The surface covered by this nanobody is a largely acidic patch of loops and a short helical stretch, with a tryptophan and a valine offering nonpolar footholds among the glutamates. It belongs to a DUF1653 domain-containing protein from Emdodecavirus.

Target sequence: MIKSYDEITPGYWYMFTSHRPGYTVVQVMIGAFGEWDGVKMVYTIGADEPHEIEVYVPEQFICEVPSPISL

Starting nanobody: EVQLLESGGGLVQAGDSLRLSCAASGRTSSINIMGWFRQAPGKEREFVAAIVSDNDNTYYADSVKGRFTISRDNAKNTVYLQMNSLKPEDTAIYYCAADVSSIISLRRFRRNPDYWGQGTQVTVSS

The predicted pose of the binder on its target:
Amino acid sequence: MIKSYDEITPGYWYMFTSHRPGYTVVQVMIGAFGEWDGVKMVYTIGADEPHEIEVYVPEQFICEVPSPISL
Amino acid sequence: EVQLLESGGGLVQAGDSLRLSCAASGRTSSINIMGWFRQAPGKEREFVAAIVSDNDNTYYADSVKGRFTISRDNAKNTVYLQMNSLKPEDTAIYYCAADVSSIISLRRFRRNPDYWGQGTQVTVSS
């Protein structure tokens, strides 16, 4: 079980949704401009904006998965 | 464009409980984080607790963990701070605060939230 944010590396992860049963794939990334430079962020599918990873608890992150997007 | 109104402060004895309320009005649909700060005489304002609107995750300062609980009314833009096992060190003006940033960040909220209430005094006597 994931216990700290340090274990959640940039890439794609299965994450529990906190509101109802189900899992979603999110992108974990490091912010690259302004006040977000160097800050670990999470994009949920369909979102306009990422959020700082602290918005979620570490236990919501299940496992890293391969990128769902072809190059 | 968001107004915050605190209530429920007062004078209590050490070990007592007290519940603060904060009602939000105005453009409340834009609020992403609500929470509480406090400022004791001669000290800097400090973070106490926050709740994230999207998922109801809660966050606390180490000094209040296990004693204070933040919660939100399902039907309203009202946030509560239940304060149990109060100590003289909890004496302060308690401020409600809100953040409307499209990128949700607890770090930004703890540093400088967008909106503040007027404050309510909590005094804990020994």

All structures and outcomes here are computed predictions, with no affinity measurements behind them. Numbering is sequential along each chain and follows no antibody scheme.

At the start, the binder's CDR3 lays Ile103, Ile104, Ser105 and Leu106 across target Trp36 and the stretch from Glu49 to Val55. Binder Arg108 and Arg111 form salt bridges with target Glu35, as Arg110 does with Glu54. From CDR2, Asn55, Asn57 and Tyr59 hydrogen-bond to the backbone of target Val55. Each mutant is made from, and compared with, the best design so far, called the template.

## Mutant 1: Leu106Asp

Leu106Asp is predicted to be harmful. The CDR3 leucine rests against target Glu54 and Val55, whereas the mutant cannot be placed reliably. Aspartate probably suffers by removing nonpolar surface while bringing a negative charge next to a glutamate. Leucine stays.

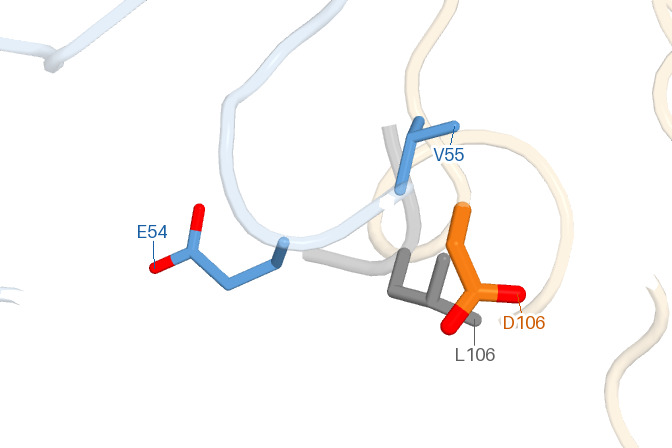
Leu106Asp beside target Glu54 and Val55, with the old side chain in gray, the new one in orange and target residues in blue. These views use one predicted model apiece and draw its polar contacts as dashes; the text counts only contacts that most of the models share.

## Mutant 2: Leu106Ile/Arg110Asn

Leu106Ile/Arg110Asn is predicted to be neutral, and the template is unchanged. Isoleucine only grazes target Glu52 and Glu54, and Asn110 gives up the salt bridge to Glu54 without finding a lasting partner. That bridge therefore appears dispensable, at least in this pairing.

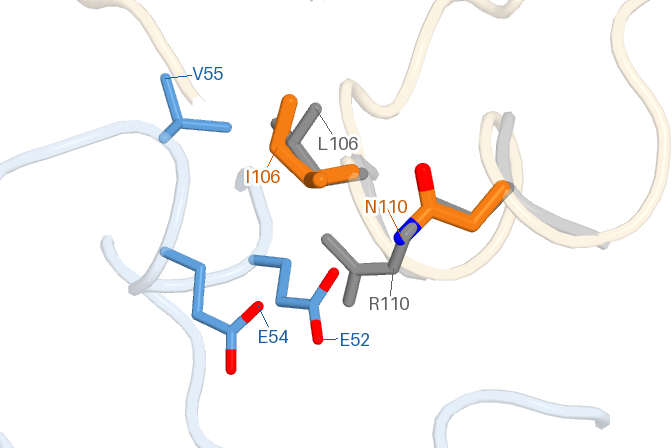
Leu106Ile/Arg110Asn with target Glu52, Glu54 and Val55.

## Mutant 3: Ile104Pro/Arg111Lys

Ile104Pro/Arg111Lys underperforms in silico and is set aside, with no dependable binding geometry. In the template, binder Ile104 hydrogen-bonds through its backbone to target His51 and the backbone of Glu52. Proline lacks an amide hydrogen and could disrupt this pairing, although altering the salt bridge from Arg111 to target Glu35 may also matter.

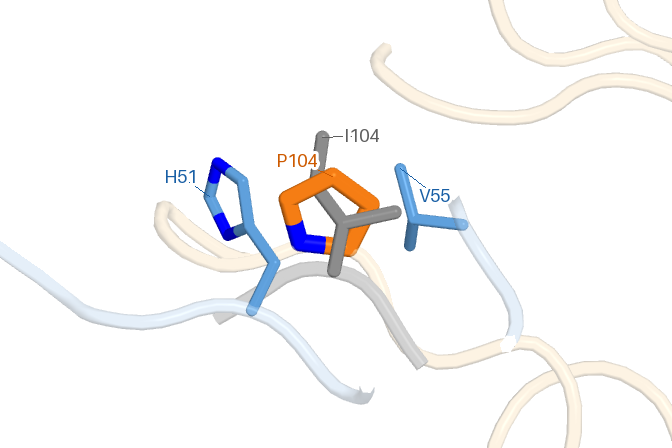
Ile104Pro, laid onto the template's pose, near target His51 and Val55.

## Mutant 4: Leu106Met

Leu106Met is predicted to be harmless but brings no gain, so leucine remains. Methionine still lies against target Glu54, though no longer against Val55. Together with the isoleucine result, this suggests that the position accepts nonpolar side chains of several shapes.

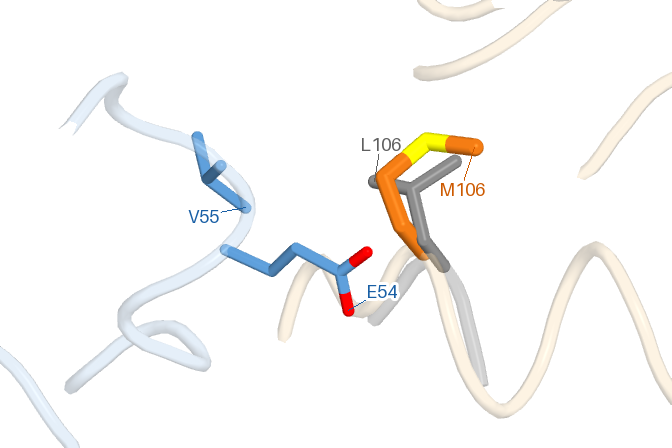
Leu106Met next to target Glu54 and Val55.

## Mutant 5: Ser102Asn/Ser105Gln/Arg110Ser

For Ser102Asn/Ser105Gln/Arg110Ser, the predicted effect is negative, and the template stands. Binder Ser105 normally nestles against target Trp36 and hydrogen-bonds to Glu52, an arrangement that may not suit the longer glutamine. Ser102 only brushes the target, and the Arg110 bridge has already seemed expendable. Suspicion thus falls on position 105, but the mutant yields no trustworthy complex to check.

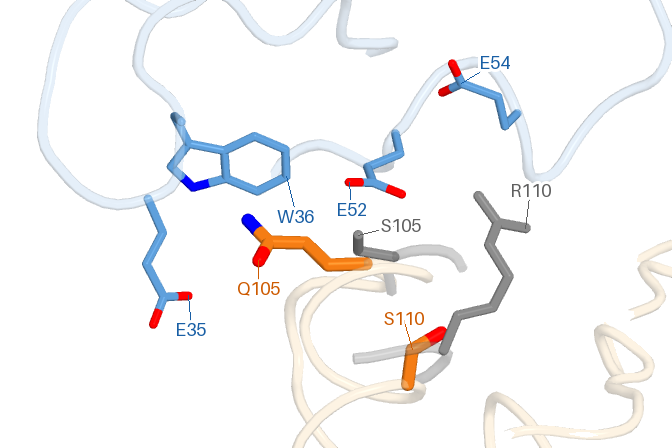
Ser105Gln and Arg110Ser among target Glu35, Trp36, Glu52 and Glu54.

## Mutant 6: Ile103Thr/Ile104Pro/Arg110Lys

Ile103Thr/Ile104Pro/Arg110Lys comes out behind in the prediction and is dropped. Its placement is uncertain, so only the old contacts offer clues. Threonine has less nonpolar surface than Ile103 to set against target Trp36 and Glu49, and proline again threatens the backbone pairing, while lysine at least preserves the charge facing target Glu54. The separate effects cannot be told apart.

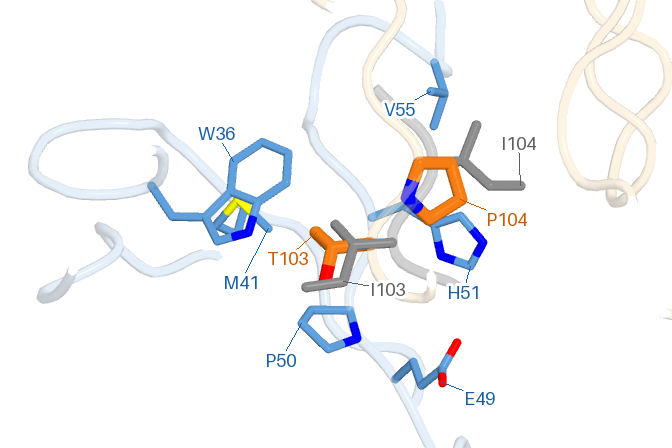
Ile103Thr and Ile104Pro with target residues including Trp36, Glu49, His51 and Val55.

## Mutant 7: Arg107Gly

Arg107Gly comes out level in the prediction and is not adopted. The CDR3 arginine hydrogen-bonds to the backbone of target Glu35, whereas glycine uses its own backbone to bond to target Glu52. The trade appears even, suggesting that this position needs no positive charge despite its acidic surroundings.

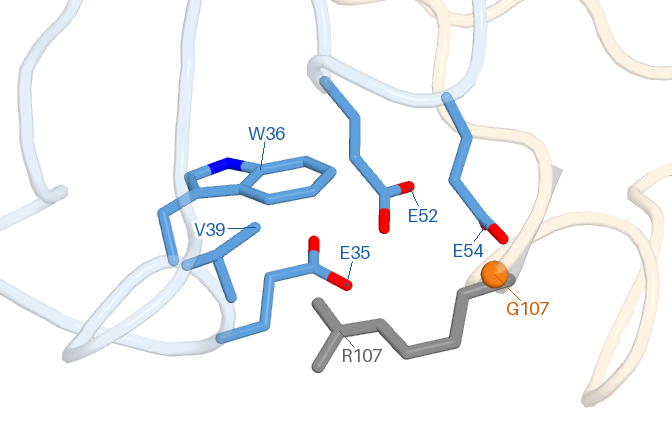
Arg107Gly amid target Glu35, Trp36, Val39, Glu52 and Glu54.

## Mutant 8: Arg107Ser

Arg107Ser is predicted to be beneficial and becomes the template. Like glycine, serine exchanges the bond to target Glu35 for a backbone hydrogen bond to Glu52, but its hydroxyl also bonds to that glutamate. The backbone of binder Leu106 joins in. This fuller set of donors around Glu52 plausibly explains the difference from glycine.

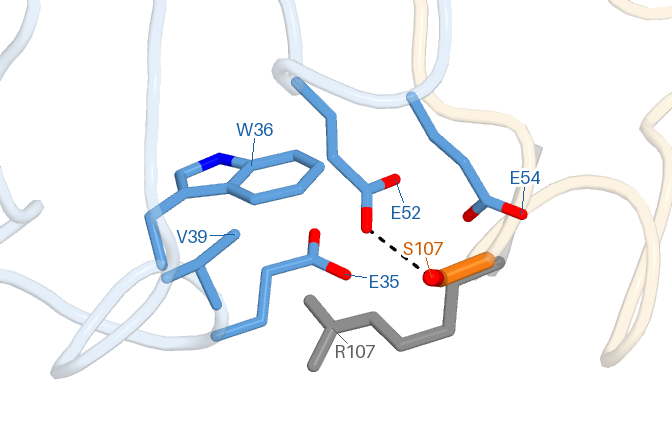
Arg107Ser amid target Glu35, Trp36, Val39, Glu52 and Glu54.

## Mutant 9: Asn55Asp/Ser102Arg/Ile104His

Asn55Asp/Ser102Arg/Ile104His outperforms the template in silico, and all three replacements are carried forward. Where Asn55 bonded to the backbone of target Val55, aspartate lies against Thr17 and Ser18 and hydrogen-bonds to Ser18, His19 and Gln60, whose donor groups suit a carboxylate. Nearby in CDR2, Asp54 gains contact with target Val55 and Tyr56, and Asn57 with target Val57.

In CDR3, Arg102 leans on target Glu49 in place of a serine hydrogen bond. His104 preserves the backbone pairing and the contact with target His51, though both it and Leu106 lose their packing against Val55. The wider CDR2 footprint is an attractive explanation, but no replacement is tested alone.

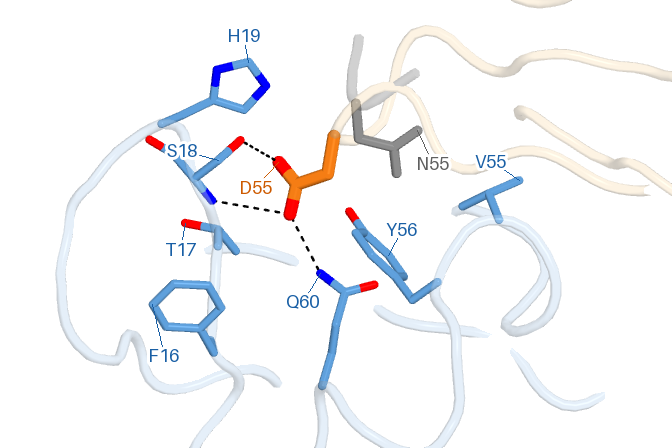
Asn55Asp with target residues including Thr17, Ser18, His19, Val55 and Gln60.

## Mutant 10: Asp54Trp

Asp54Trp is predicted to be deleterious, so aspartate is retained. The tryptophan meets target His19 instead of Val55 and Tyr56. Its ring may be too bulky for the original site, and the new contact apparently fails to make up the loss.

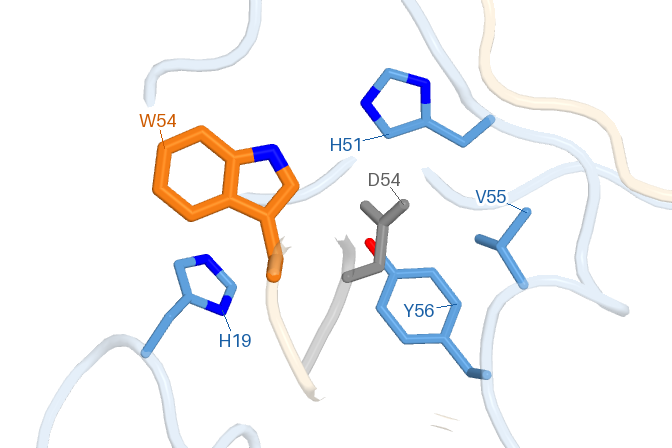
Asp54Trp near target His19, His51, Val55 and Tyr56.

## Mutant 11: Ser53Pro/Tyr59Phe

With Ser53Pro/Tyr59Phe the predicted effect is positive, giving a new template. Tyr59 hydrogen-bonded to the backbone of target Glu54 and Val55, while phenylalanine, lacking the hydroxyl, settles against Val55 and Val57, a natural nonpolar match. Binder Ser53 hardly reached target His19, and proline makes no persistent contact, although it might stiffen CDR2. Either replacement, or both, could be responsible.

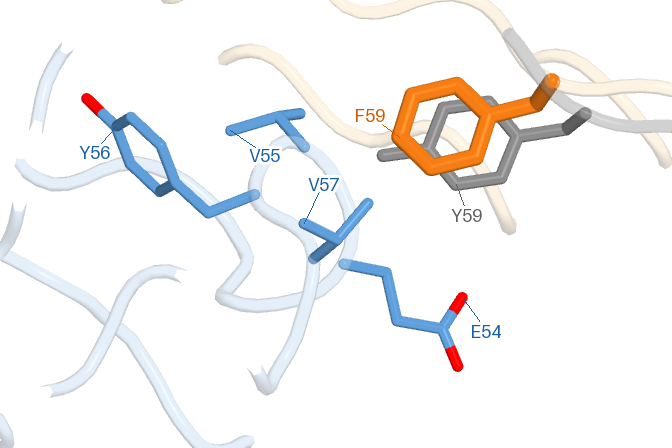
Tyr59Phe beside target Glu54, Val55, Tyr56 and Val57.

## Mutant 12: Asp55Thr/Phe59Trp/Ile103Thr

Asp55Thr/Phe59Trp/Ile103Thr comes out far behind in the prediction and is discarded. No reliable complex emerges. The mutant removes the carboxylate facing target Ser18, His19 and Gln60, enlarges the ring beside the target valines, and shrinks the side chain covering target Phe33, Trp36 and Glu49. Any of these could contribute.

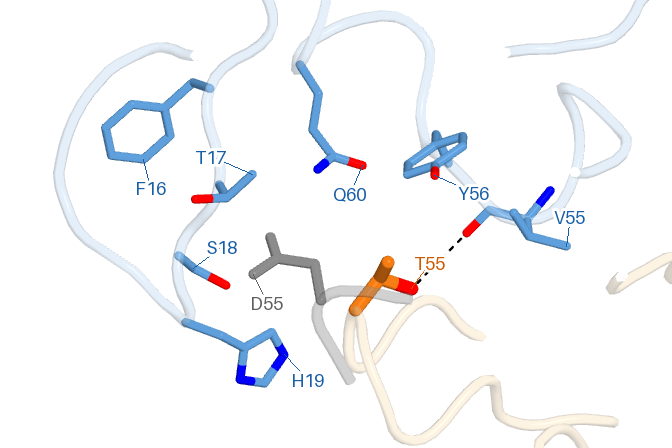
Asp55Thr with target residues including Thr17, Ser18, His19 and Gln60.

## Mutant 13: Asp54Trp/Asp55Thr

Asp54Trp/Asp55Thr is predicted to be strongly harmful, leaving the template as it is. Trp54 scarcely meets target His19. Thr55 hydrogen-bonds to target Ser18 and Val55 and touches Tyr56, but the bonds to His19 and Gln60 disappear. Binder Asn57 regains contact with target Val57. Since Asp54Trp alone cost less, albeit on an earlier template, losing Asp55 probably adds to the damage.

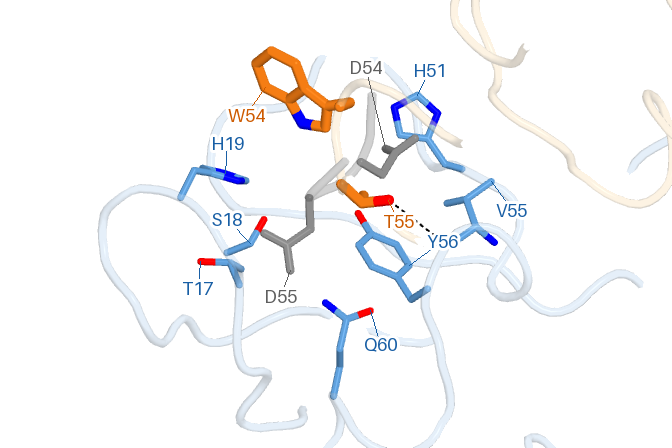
Asp54Trp/Asp55Thr with target residues including Ser18, His19, Val55, Tyr56 and Gln60.

## Mutant 14: Asp55Pro/Phe59Tyr/Leu106Gln

Asp55Pro/Phe59Tyr/Leu106Gln underperforms by a wide margin in silico and is not kept. Its binding mode is unresolved, but proline could not reproduce the aspartate's side-chain hydrogen bonds. The restored hydroxyl at position 59 may also matter, as may a polar substitute for Leu106, whose backbone bonds to target Glu52.

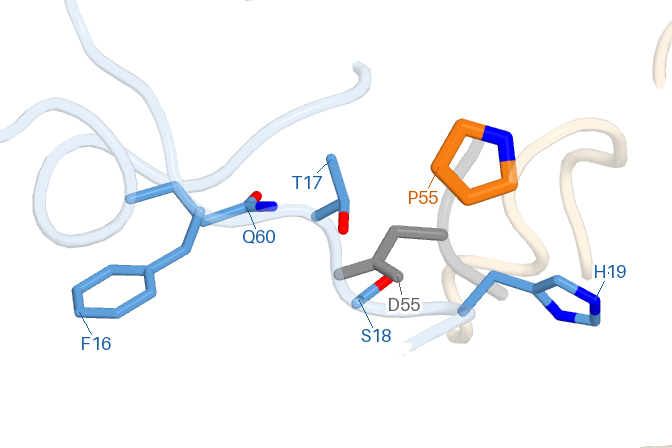
Asp55Pro near target Phe16, Thr17, Ser18, His19 and Gln60.

## Mutant 15: Ser105Arg

The predicted effect of Ser105Arg is negative, and serine stays. Arginine maintains the packing against target Trp36 and Glu52, forms a salt bridge with Glu52 in place of the serine hydrogen bond, and reaches the backbone of Glu35. These favorable-looking contacts do not explain the result. Crowding, or the cost of immobilizing a long side chain, is a possible cause.

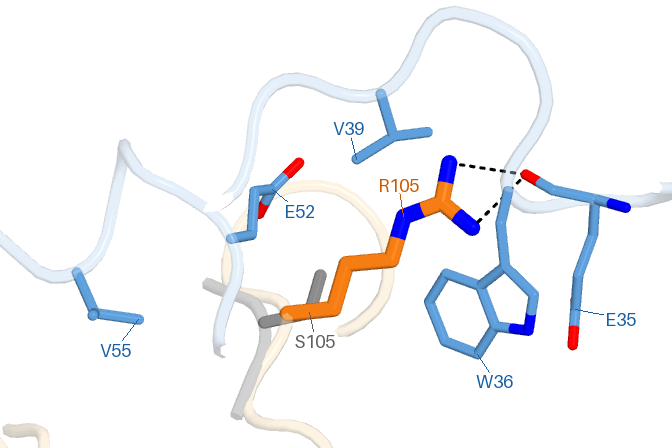
Ser105Arg among target Glu35, Trp36, Val39, Glu52 and Val55.

## Mutant 16: Asp55Tyr/Phe59Tyr/Ser105Thr

Asp55Tyr/Phe59Tyr/Ser105Thr is predicted to be highly deleterious and is rejected. The mutant has no well-defined position on the target. A large ring replaces the carboxylate beside target Ser18, a hydroxyl returns near the target valines, and a methyl group is added near Trp36. Loss of Asp55 is again a plausible cause, though it is not isolated.

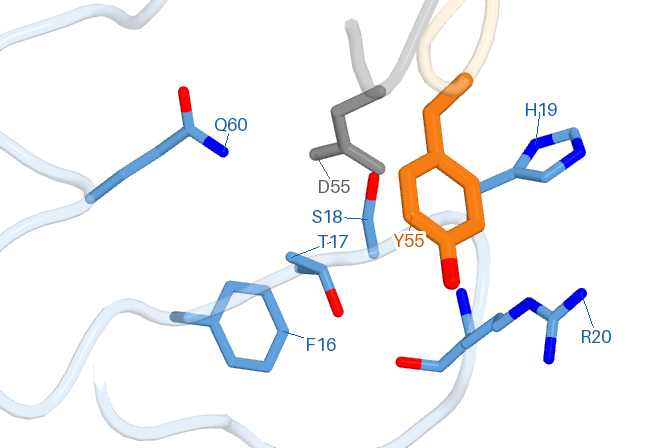
Asp55Tyr, laid onto the template's pose, near target Phe16 through Arg20 and Gln60.

## The resulting design and the target's preferences

The best design overall is mutant 11, which carries Ser53Pro/Asn55Asp/Tyr59Phe/Ser102Arg/Ile104His/Arg107Ser. It comes out far ahead of the starting nanobody in the prediction, and its interface is modelled with moderate confidence.

Final nanobody: EVQLLESGGGLVQAGDSLRLSCAASGRTSSINIMGWFRQAPGKEREFVAAIVPDDDNTFYADSVKGRFTISRDNAKNTVYLQMNSLKPEDTAIYYCAADVSRIHSLSRFRRNPDYWGQGTQVTVSS

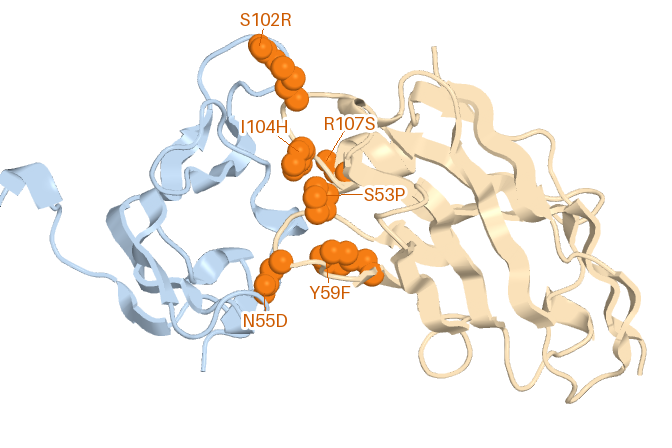
The whole final complex, with the target in pale blue, the binder in pale orange and side chains that differ from the start as orange spheres.

In CDR3, the predictions favor hydrogen bonds converging on target Glu52, from the backbones of binder residues 104, 106 and 107 and from small hydroxyl side chains at 105 and 107. Ser107 is the only gain traced to a single replacement. Around this center, nonpolar Ile103 covers target Phe33 and Trp36, while binder Arg102, Arg108 and Arg110 pair with target Glu49, Glu35 and Glu54, respectively. The last of these bridges seems optional, and position 106 tolerates several nonpolar side chains.

In CDR2, they favor aspartate at 55 facing target Ser18, His19 and Gln60, a compact residue at 54, and phenylalanine at 59 against target Val55 and Val57, although the evidence for binder positions 55 and 59 comes from combined replacements.

The predictions argue against aspartate at 106, tryptophan at 54 and arginine at 105. Every combination that removes Asp55, enlarges Ser105, or introduces Pro104 or Thr103 also fares worse. Acidic as this surface is, the predictions favor well-placed hydrogen bonds over simply adding positive charge.